# Tuning a minibinder against a DUF4166 domain-containing protein

The target was a DUF4166 domain-containing protein.

Target sequence: MANMYERLLGDSYKKLHPKLQKRYEITEENSFIGEGKMDEIYGGSFFVKLILKIASRFRMFFSERGKKVPFVIHNTAGLDKDGIEIVRWNRTFYFHDKERYFNAVMQLDEENNEIVDYFGEPHLLVSTLNFHIDELGAMHISSKKQWFYMFGRKIPLPKLLYGEAKIVESYDEELQCFRIHVQVRNPLIGSLFSYKGTFVERK

Starting minibinder: SIFLFMAALAQAREFTARSGGDPDKFVELHKAEKDETAKEHLRYFFKLAIDASKGDDPELSAEARAVYRRMFGNQ

The two are predicted to dock like this:
Amino acid sequence: MANMYERLLGDSYKKLHPKLQKRYEITEENSFIGEGKMDEIYGGSFFVKLILKIASRFRMFFSERGKKVPFVIHNTAGLDKDGIEIVRWNRTFYFHDKERYFNAVMQLDEENNEIVDYFGEPHLLVSTLNFHIDELGAMHISSKKQWFYMFGRKIPLPKLLYGEAKIVESYDEELQCFRIHVQVRNPLIGSLFSYKGTFVERK
Amino acid sequence: SIFLFMAALAQAREFTARSGGDPDKFVELHKAEKDETAKEHLRYFFKLAIDASKGDDPELSAEARAVYRRMFGNQ
């Protein structure tokens, strides 16, 4: 059976770099674990860090910043309690004396042909995501609409309160590793948080 | 309450934008603010942030407490 991202992208999936095609092949039989370091985790003012510290209690954002931060990403597929296919994105950042998380669950909305991304534990934010592949075979993921999520319901979120995410993942042929750059911004206050770095598949 | 939580985050984001992220300007804006409901939303925001950082990020907690005292005293 085709993986969630192949079903979303159709023929365009073949435009991904071959290493990314394999990396995104997440099914109940095939998970992905990546290990590496974020060269830099940056962005956000003092007040943004306060907002993000509150959010870190739900494992979706964090306020810590740094360089050469060890990182693990774990993608698994499964079913939710209603039998709907999900792909988990569990990201762990290892700061000197503590762990921080940036966790989400993706579902394919087949009716609208888009991925819905549920952030946090418990889920507090829901976004629809746009996926596209550039000329070099890199994956680009960006958030579109966002809602606050509570008790199984989407509550309208004014656009001025959005955490707008932009993610680029590529494969570096020279270094033989994956590259990732994540930027989260708000229309009013600019950068909330960003990170960039590399990882390789753990076997 | 979820509505108070959302209102507090919204108020903090709005004041953050107006202050350009500068704590001194943030305090100045709060001092000039006539809407008591907005002020109470900011108080709740700081209490949430201080609680979340207590024992976990002492420097952030201390800085948040310092700004809180400038805005609300020892309340």

All structures and effects on binding described here were computed, and none was measured in a laboratory.

## Trial 1

The starting design, the first reference, received A10->V + F45->W + F46->K. Binder A10 had touched target L161, while binder F45 and F46 together covered target F47, L50, I51 and I54. The modelled interaction got much weaker, and no reliable pose emerged. Disturbing both phenylalanines may have spoiled a hydrophobic fit.

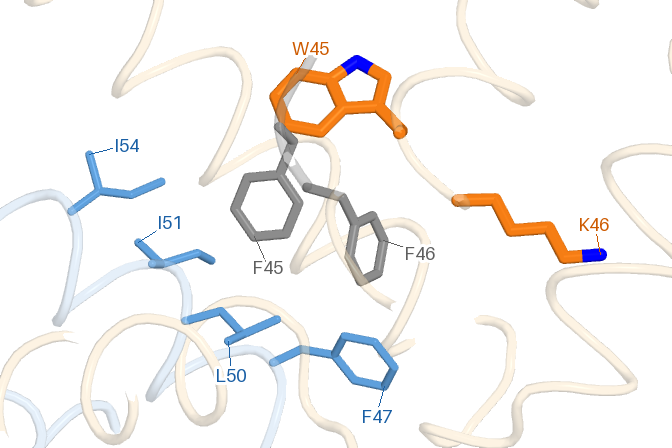
F45->W + F46->K overlaid on the reference pose, with old side chains gray, new ones orange and target F47, L50, I51 and I54 blue. These views use one predicted model apiece and draw its polar contacts as dashes; the text counts only contacts that most of the models share.

## Trial 2

D22->V + L48->Y altered a loop residue that grazed target F47 and a helix 3 leucine resting on target I54. Predicted binding weakened sharply. The binder could not be placed with confidence, perhaps because tyrosine was too bulky there.

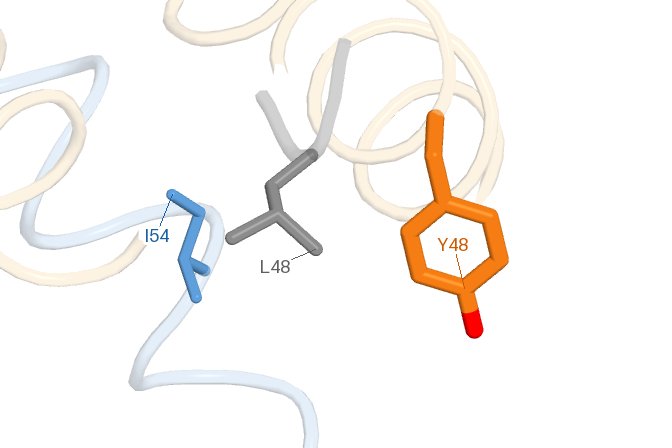
L48->Y overlaid on the reference pose beside target I54.

## Trial 3

T16->D + E63->Q replaced a helix 1 threonine lying against target F47 and I189, and a helix 4 glutamate against target F46. The pair was predicted to strengthen binding greatly and became the reference. Both new side chains kept the same partners, and binder A17 lost target L188, so the contacts did not explain the gain.

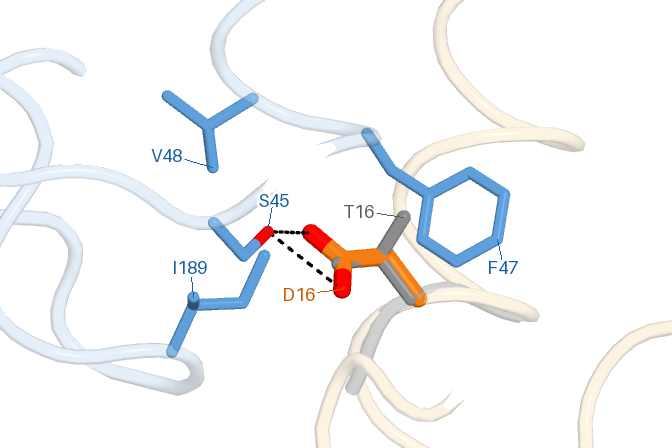
T16->D near target S45, F47, V48 and I189.

## Trial 4

A12->L + D16->T enlarged an alanine with no steady target contact and restored threonine beside target F47 and I189. The modelled interaction got weaker. Binder L12 reached target F47 and I51, but T16 lacked the I189 contact, and binder R13 lost a hydrogen bond to the target L160 backbone. Removing the aspartate may have outweighed the added packing.

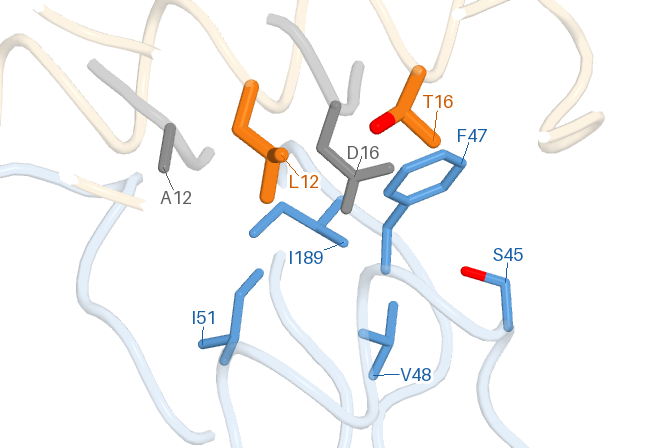
A12->L + D16->T near target S45, F47, I51 and I189.

## Trial 5

Next came R13->Y + A49->W. Binder R13 had touched target I51, L160 and I189, while A49, in helix 3, sat against target L50 and I54. Binding was predicted to weaken greatly. Y13 reached target L161 and N186 but gave up the hydrogen bond to L160, and W49 added target K53. Neighbouring contacts shifted too, suggesting that the large rings disturbed a close fit.

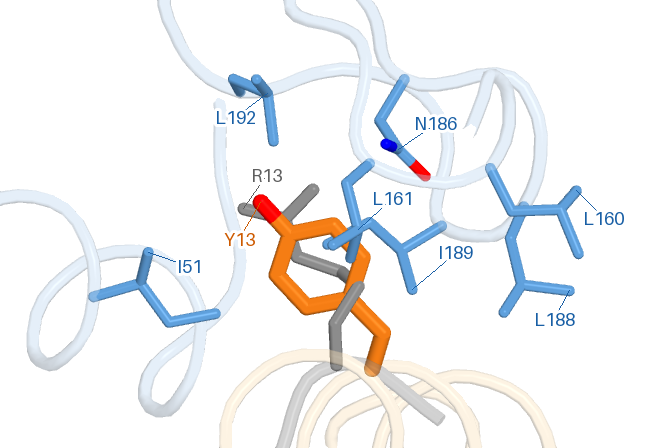
R13->Y among target I51, L160, L161, N186 and I189.

## Trial 6

I2->V + D57->P shortened a side chain on target M150 and removed a loop charge close to the similarly charged target E64. The modelled interaction became far weaker. V2 still touched M150, but binder D56 lost its backbone hydrogen bond to target K98, and binder R13 and D16 left target I189. Proline may have distorted the loop, outweighing any relief from repulsion.

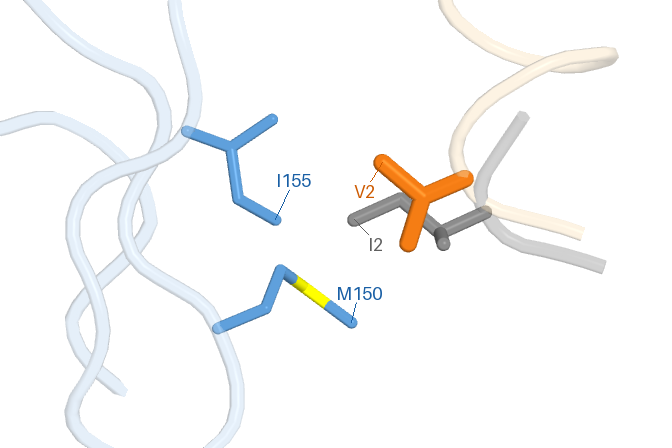
I2->V beside target M150 and I155.

## Trial 7

F45->Y + L48->I + D56->W changed two helix 3 residues on target I54, plus the loop aspartate that formed salt bridges with target K53 and R100. Predicted binding was much weaker, with no dependable pose. Losing the salt bridges was a plausible cause, as was pushing a hydroxyl into a hydrophobic patch.

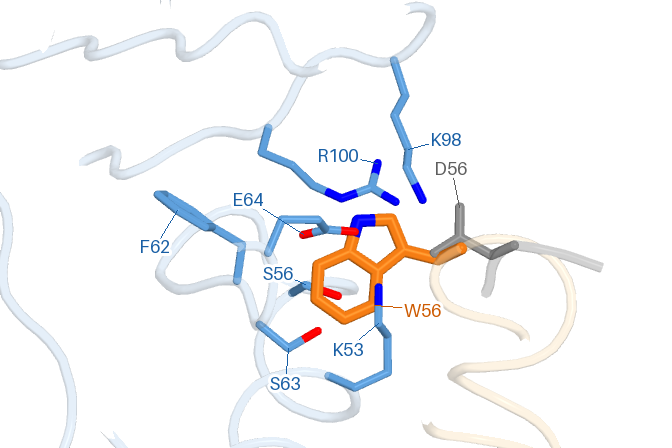
D56->W overlaid on the reference pose near target K53, E64, K98 and R100.

## Trial 8

D16->T alone removed the aspartate beside target F47 and I189. The modelled interaction got much weaker. Threonine kept both contacts, although binder A10 lost target L161. This isolated aspartate as important, possibly for its polar chemistry, and implied that A12->L had softened the loss in trial 4.

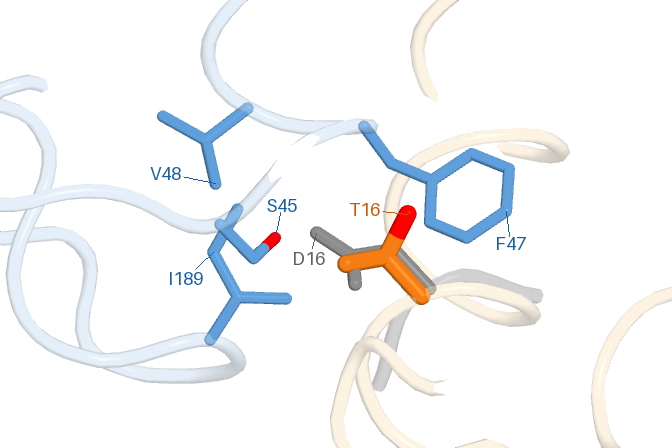
D16->T near target S45, F47, V48 and I189.

## Trial 9

A49->Q lengthened the alanine facing target L50 and I54. This single change was predicted to weaken binding severely, and left the pose uncertain. Together with the tryptophan in trial 5, it suggested room for only a small side chain.

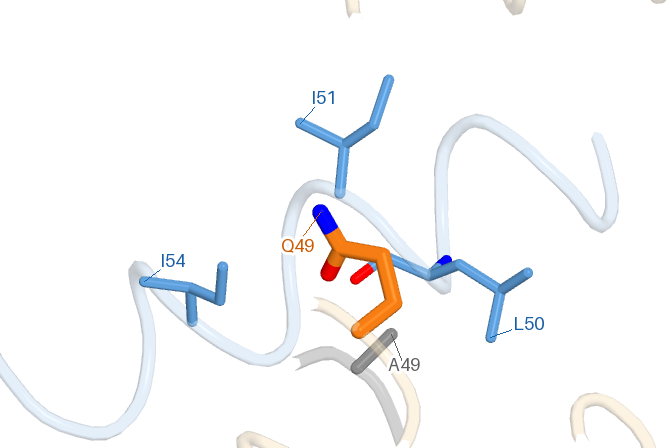
A49->Q facing target L50, I51 and I54.

## Trial 10

M6->V + D16->P replaced two helix 1 residues, the first on target F148 and I155 and the second on target F47 and I189. The computed interaction weakened sharply, and no convincing complex formed. Proline removed the useful aspartate and probably strained the helix, while valine lacked methionine's reach.

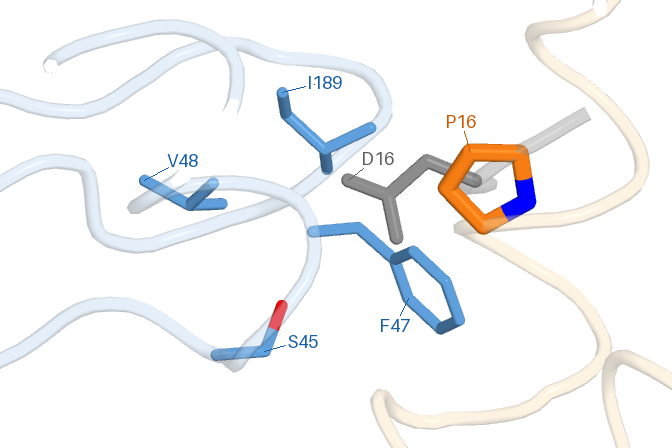
D16->P near target S45, F47, V48 and I189.

## Trial 11

A52->V + V67->S altered an alanine against target K53 and I54, and a helix 4 valine against target F46. Predicted binding weakened. V52 traded I54 for target R57, and S67 only brushed the F46 ring. Either loss of hydrophobic contact could have been responsible.

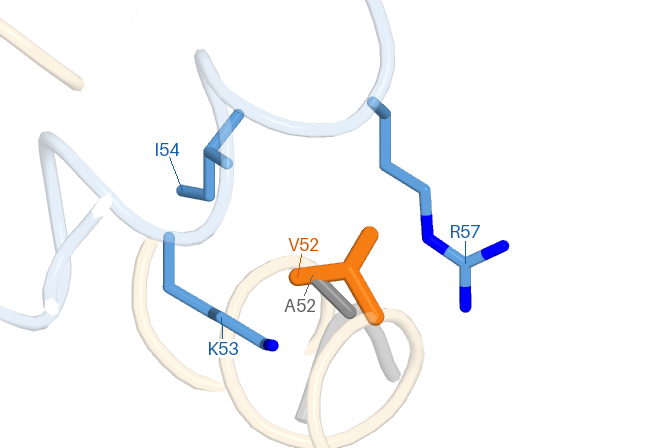
A52->V beside target K53, I54 and R57.

## Trial 12

I2->A + F46->H + D56->E spanned the interface. Binder I2 had touched target M150, binder F46 had covered target F47 and L50, and D56 had paired with target K53 and R100. The modelled interaction got far weaker, without a trustworthy pose. Glutamate preserved the charge, so its extra length or the reduced hydrophobic surface elsewhere may have been the problem.

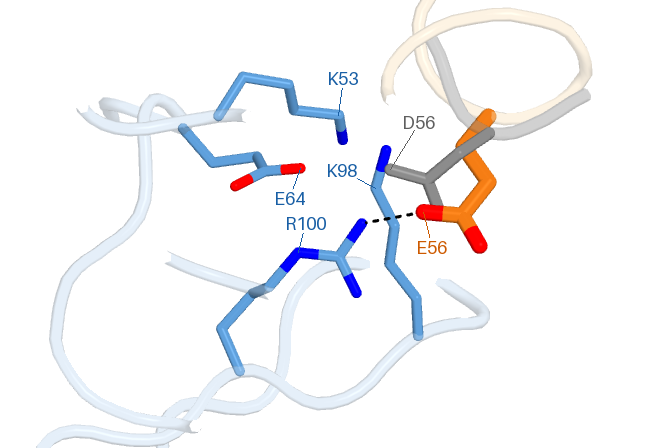
D56->E among target K53, E64, K98 and R100.

## Trial 13

R13->I + D51->E + L60->D replaced the arginine bonded to the target L160 backbone, an aspartate paired with target R57, and a leucine on target F46, L50 and K53. Predicted binding was essentially unchanged, and the reference stayed. I13 nestled against target L161, L188 and I189, E51 lost the salt bridge, and D60 swapped packing for a salt bridge with K53. Gains and losses may have cancelled.

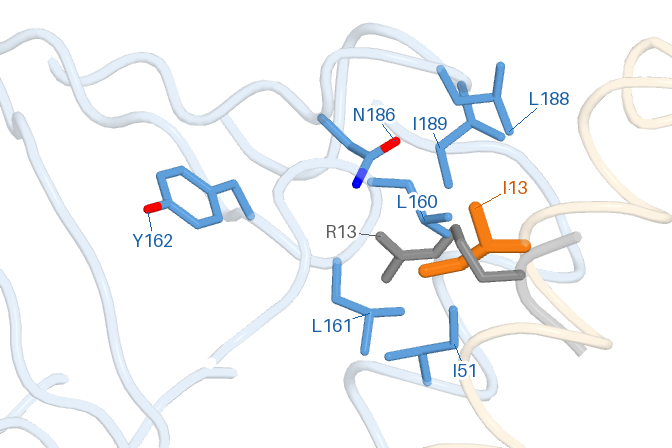
R13->I among target L160, L161, L188 and I189.

## Trial 14

R13->I was then made alone, at the arginine touching target I51, L160 and I189. The modelled interaction got stronger, and this design became the reference. I13 contacted target L160, L161, L188 and I189, while binder M6, L9 and A17 gained target L161, I51 and L188, respectively. A compact hydrophobic side chain apparently suited this patch better than arginine with its hydrogen bond. The other changes in trial 13 had evidently offset that benefit.

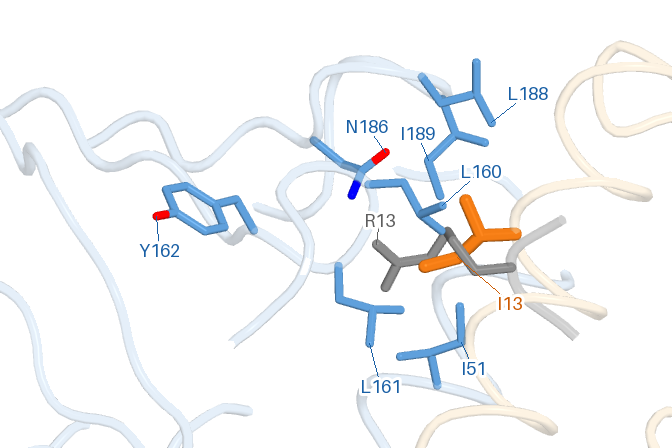
R13->I with target I51, L160, L161, L188 and I189.

## Trial 15

A7->G + Q63->E changed an alanine with no steady target partner and restored glutamate against target F46. The modelled interaction stayed about the same, so neither change was kept. G7 made no lasting contact and E63 still touched the ring, suggesting that position 63 had contributed little in trial 3.

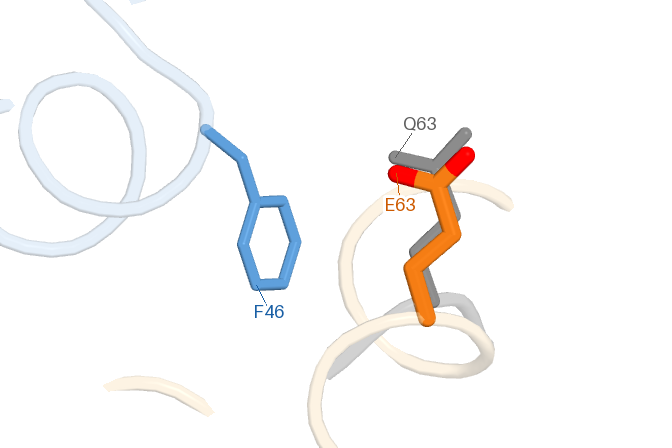
Q63->E beside target F46.

## Trial 16

A12->L + E14->I + D51->E changed an alanine without steady contacts, a glutamate that grazed target L188, and the aspartate paired with target R57. The set was predicted to strengthen binding, and all three entered the reference. L12 lay against target F47 and I51, I14 reached target L160, and binder D57 gained a salt bridge with target K53, while E51 hardly met R57. The broader hydrophobic face of helix 1 was the likeliest reason, consistent with trials 4 and 8.

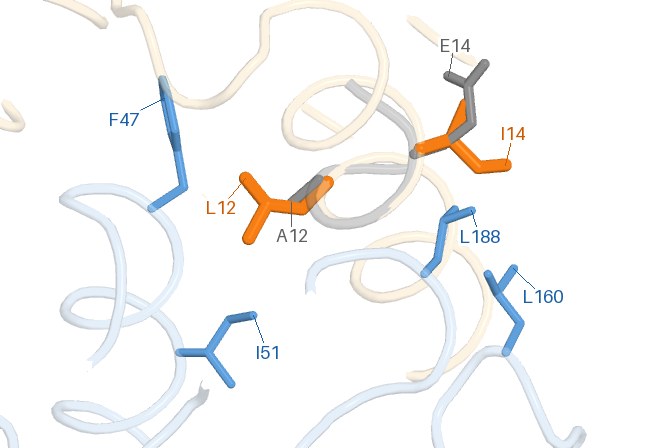
A12->L + E14->I near target F47, I51, L160 and L188.

## Trial 17

I2->R + D16->L + Q63->Y followed. In the reference, I2 touched target F148, M150 and I155, D16 hydrogen-bonded to target S45, and Q63 rested on target F46. Predicted binding became much weaker. R2 kept only M150, L16 retained its packing but could not bond to S45, and Y63 stayed on F46. Binder F5 and M6 also lost contacts, so looser helix 1 packing and the missing hydrogen bond may both have mattered.

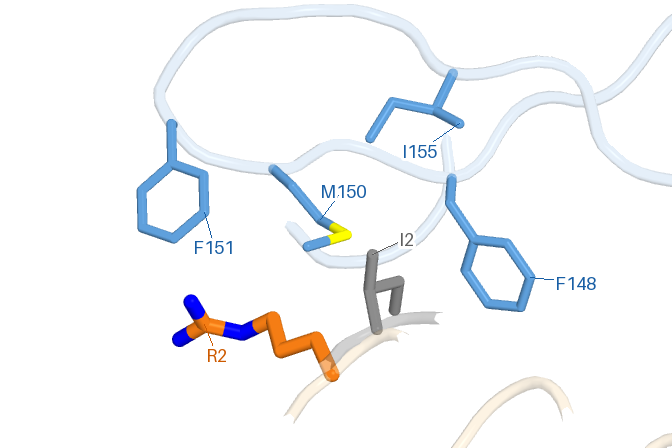
I2->R near target F148, M150, F151 and I155.

## Trial 18

A64->L enlarged a helix 4 alanine that only skimmed target F46 and L50. The modelled interaction got much weaker, and the binder had no reliable placement. Light contact apparently did not mean there was space for leucine.

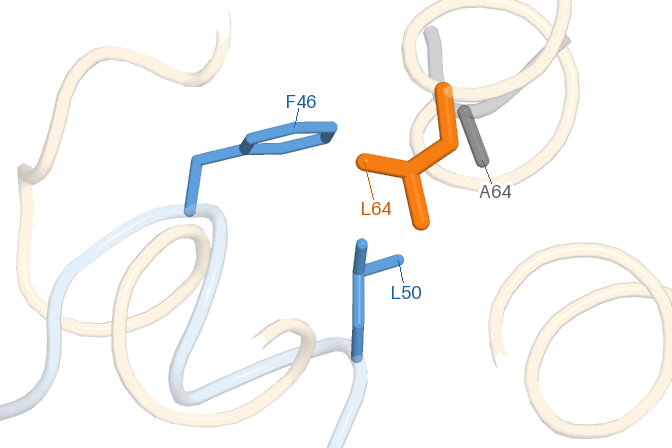
A64->L overlaid on the reference pose beside target F46 and L50.

## What this target wants

The best design came from trial 16 and carried A12->L + R13->I + E14->I + T16->D + D51->E + E63->Q. Its interface was confidently modelled, and its predicted binding was far stronger than at the start.

Final minibinder: SIFLFMAALAQLIIFDARSGGDPDKFVELHKAEKDETAKEHLRYFFKLAIEASKGDDPELSAQARAVYRRMFGNQ

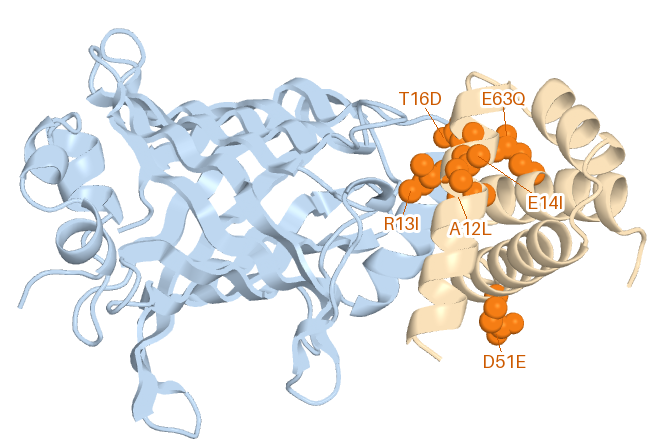
The final complex, with the target pale blue, the binder pale orange and side chains that differ from the start as orange spheres.

The predictions favor a long hydrophobic face on binder helix 1. I2, F5 and M6 cover the region around target F148, L9 and L12 meet target I51, and I13 fits among target L160, L161, L188 and I189. At position 16 they favor aspartate, within hydrogen-bonding reach of target S45. Of the retained changes, only I13 and D16 were tested individually.

Elsewhere, the favored designs keep binder F45 and F46 around target L50, hydrophobic L60 and V67 on target F46, and D56 paired with target K53 and R100, although the evidence for each came from combined changes. The predictions argue against larger side chains at binder A49 and A64 and, less directly, against proline at positions 16 and 57 or polar replacements for the hydrophobic anchors.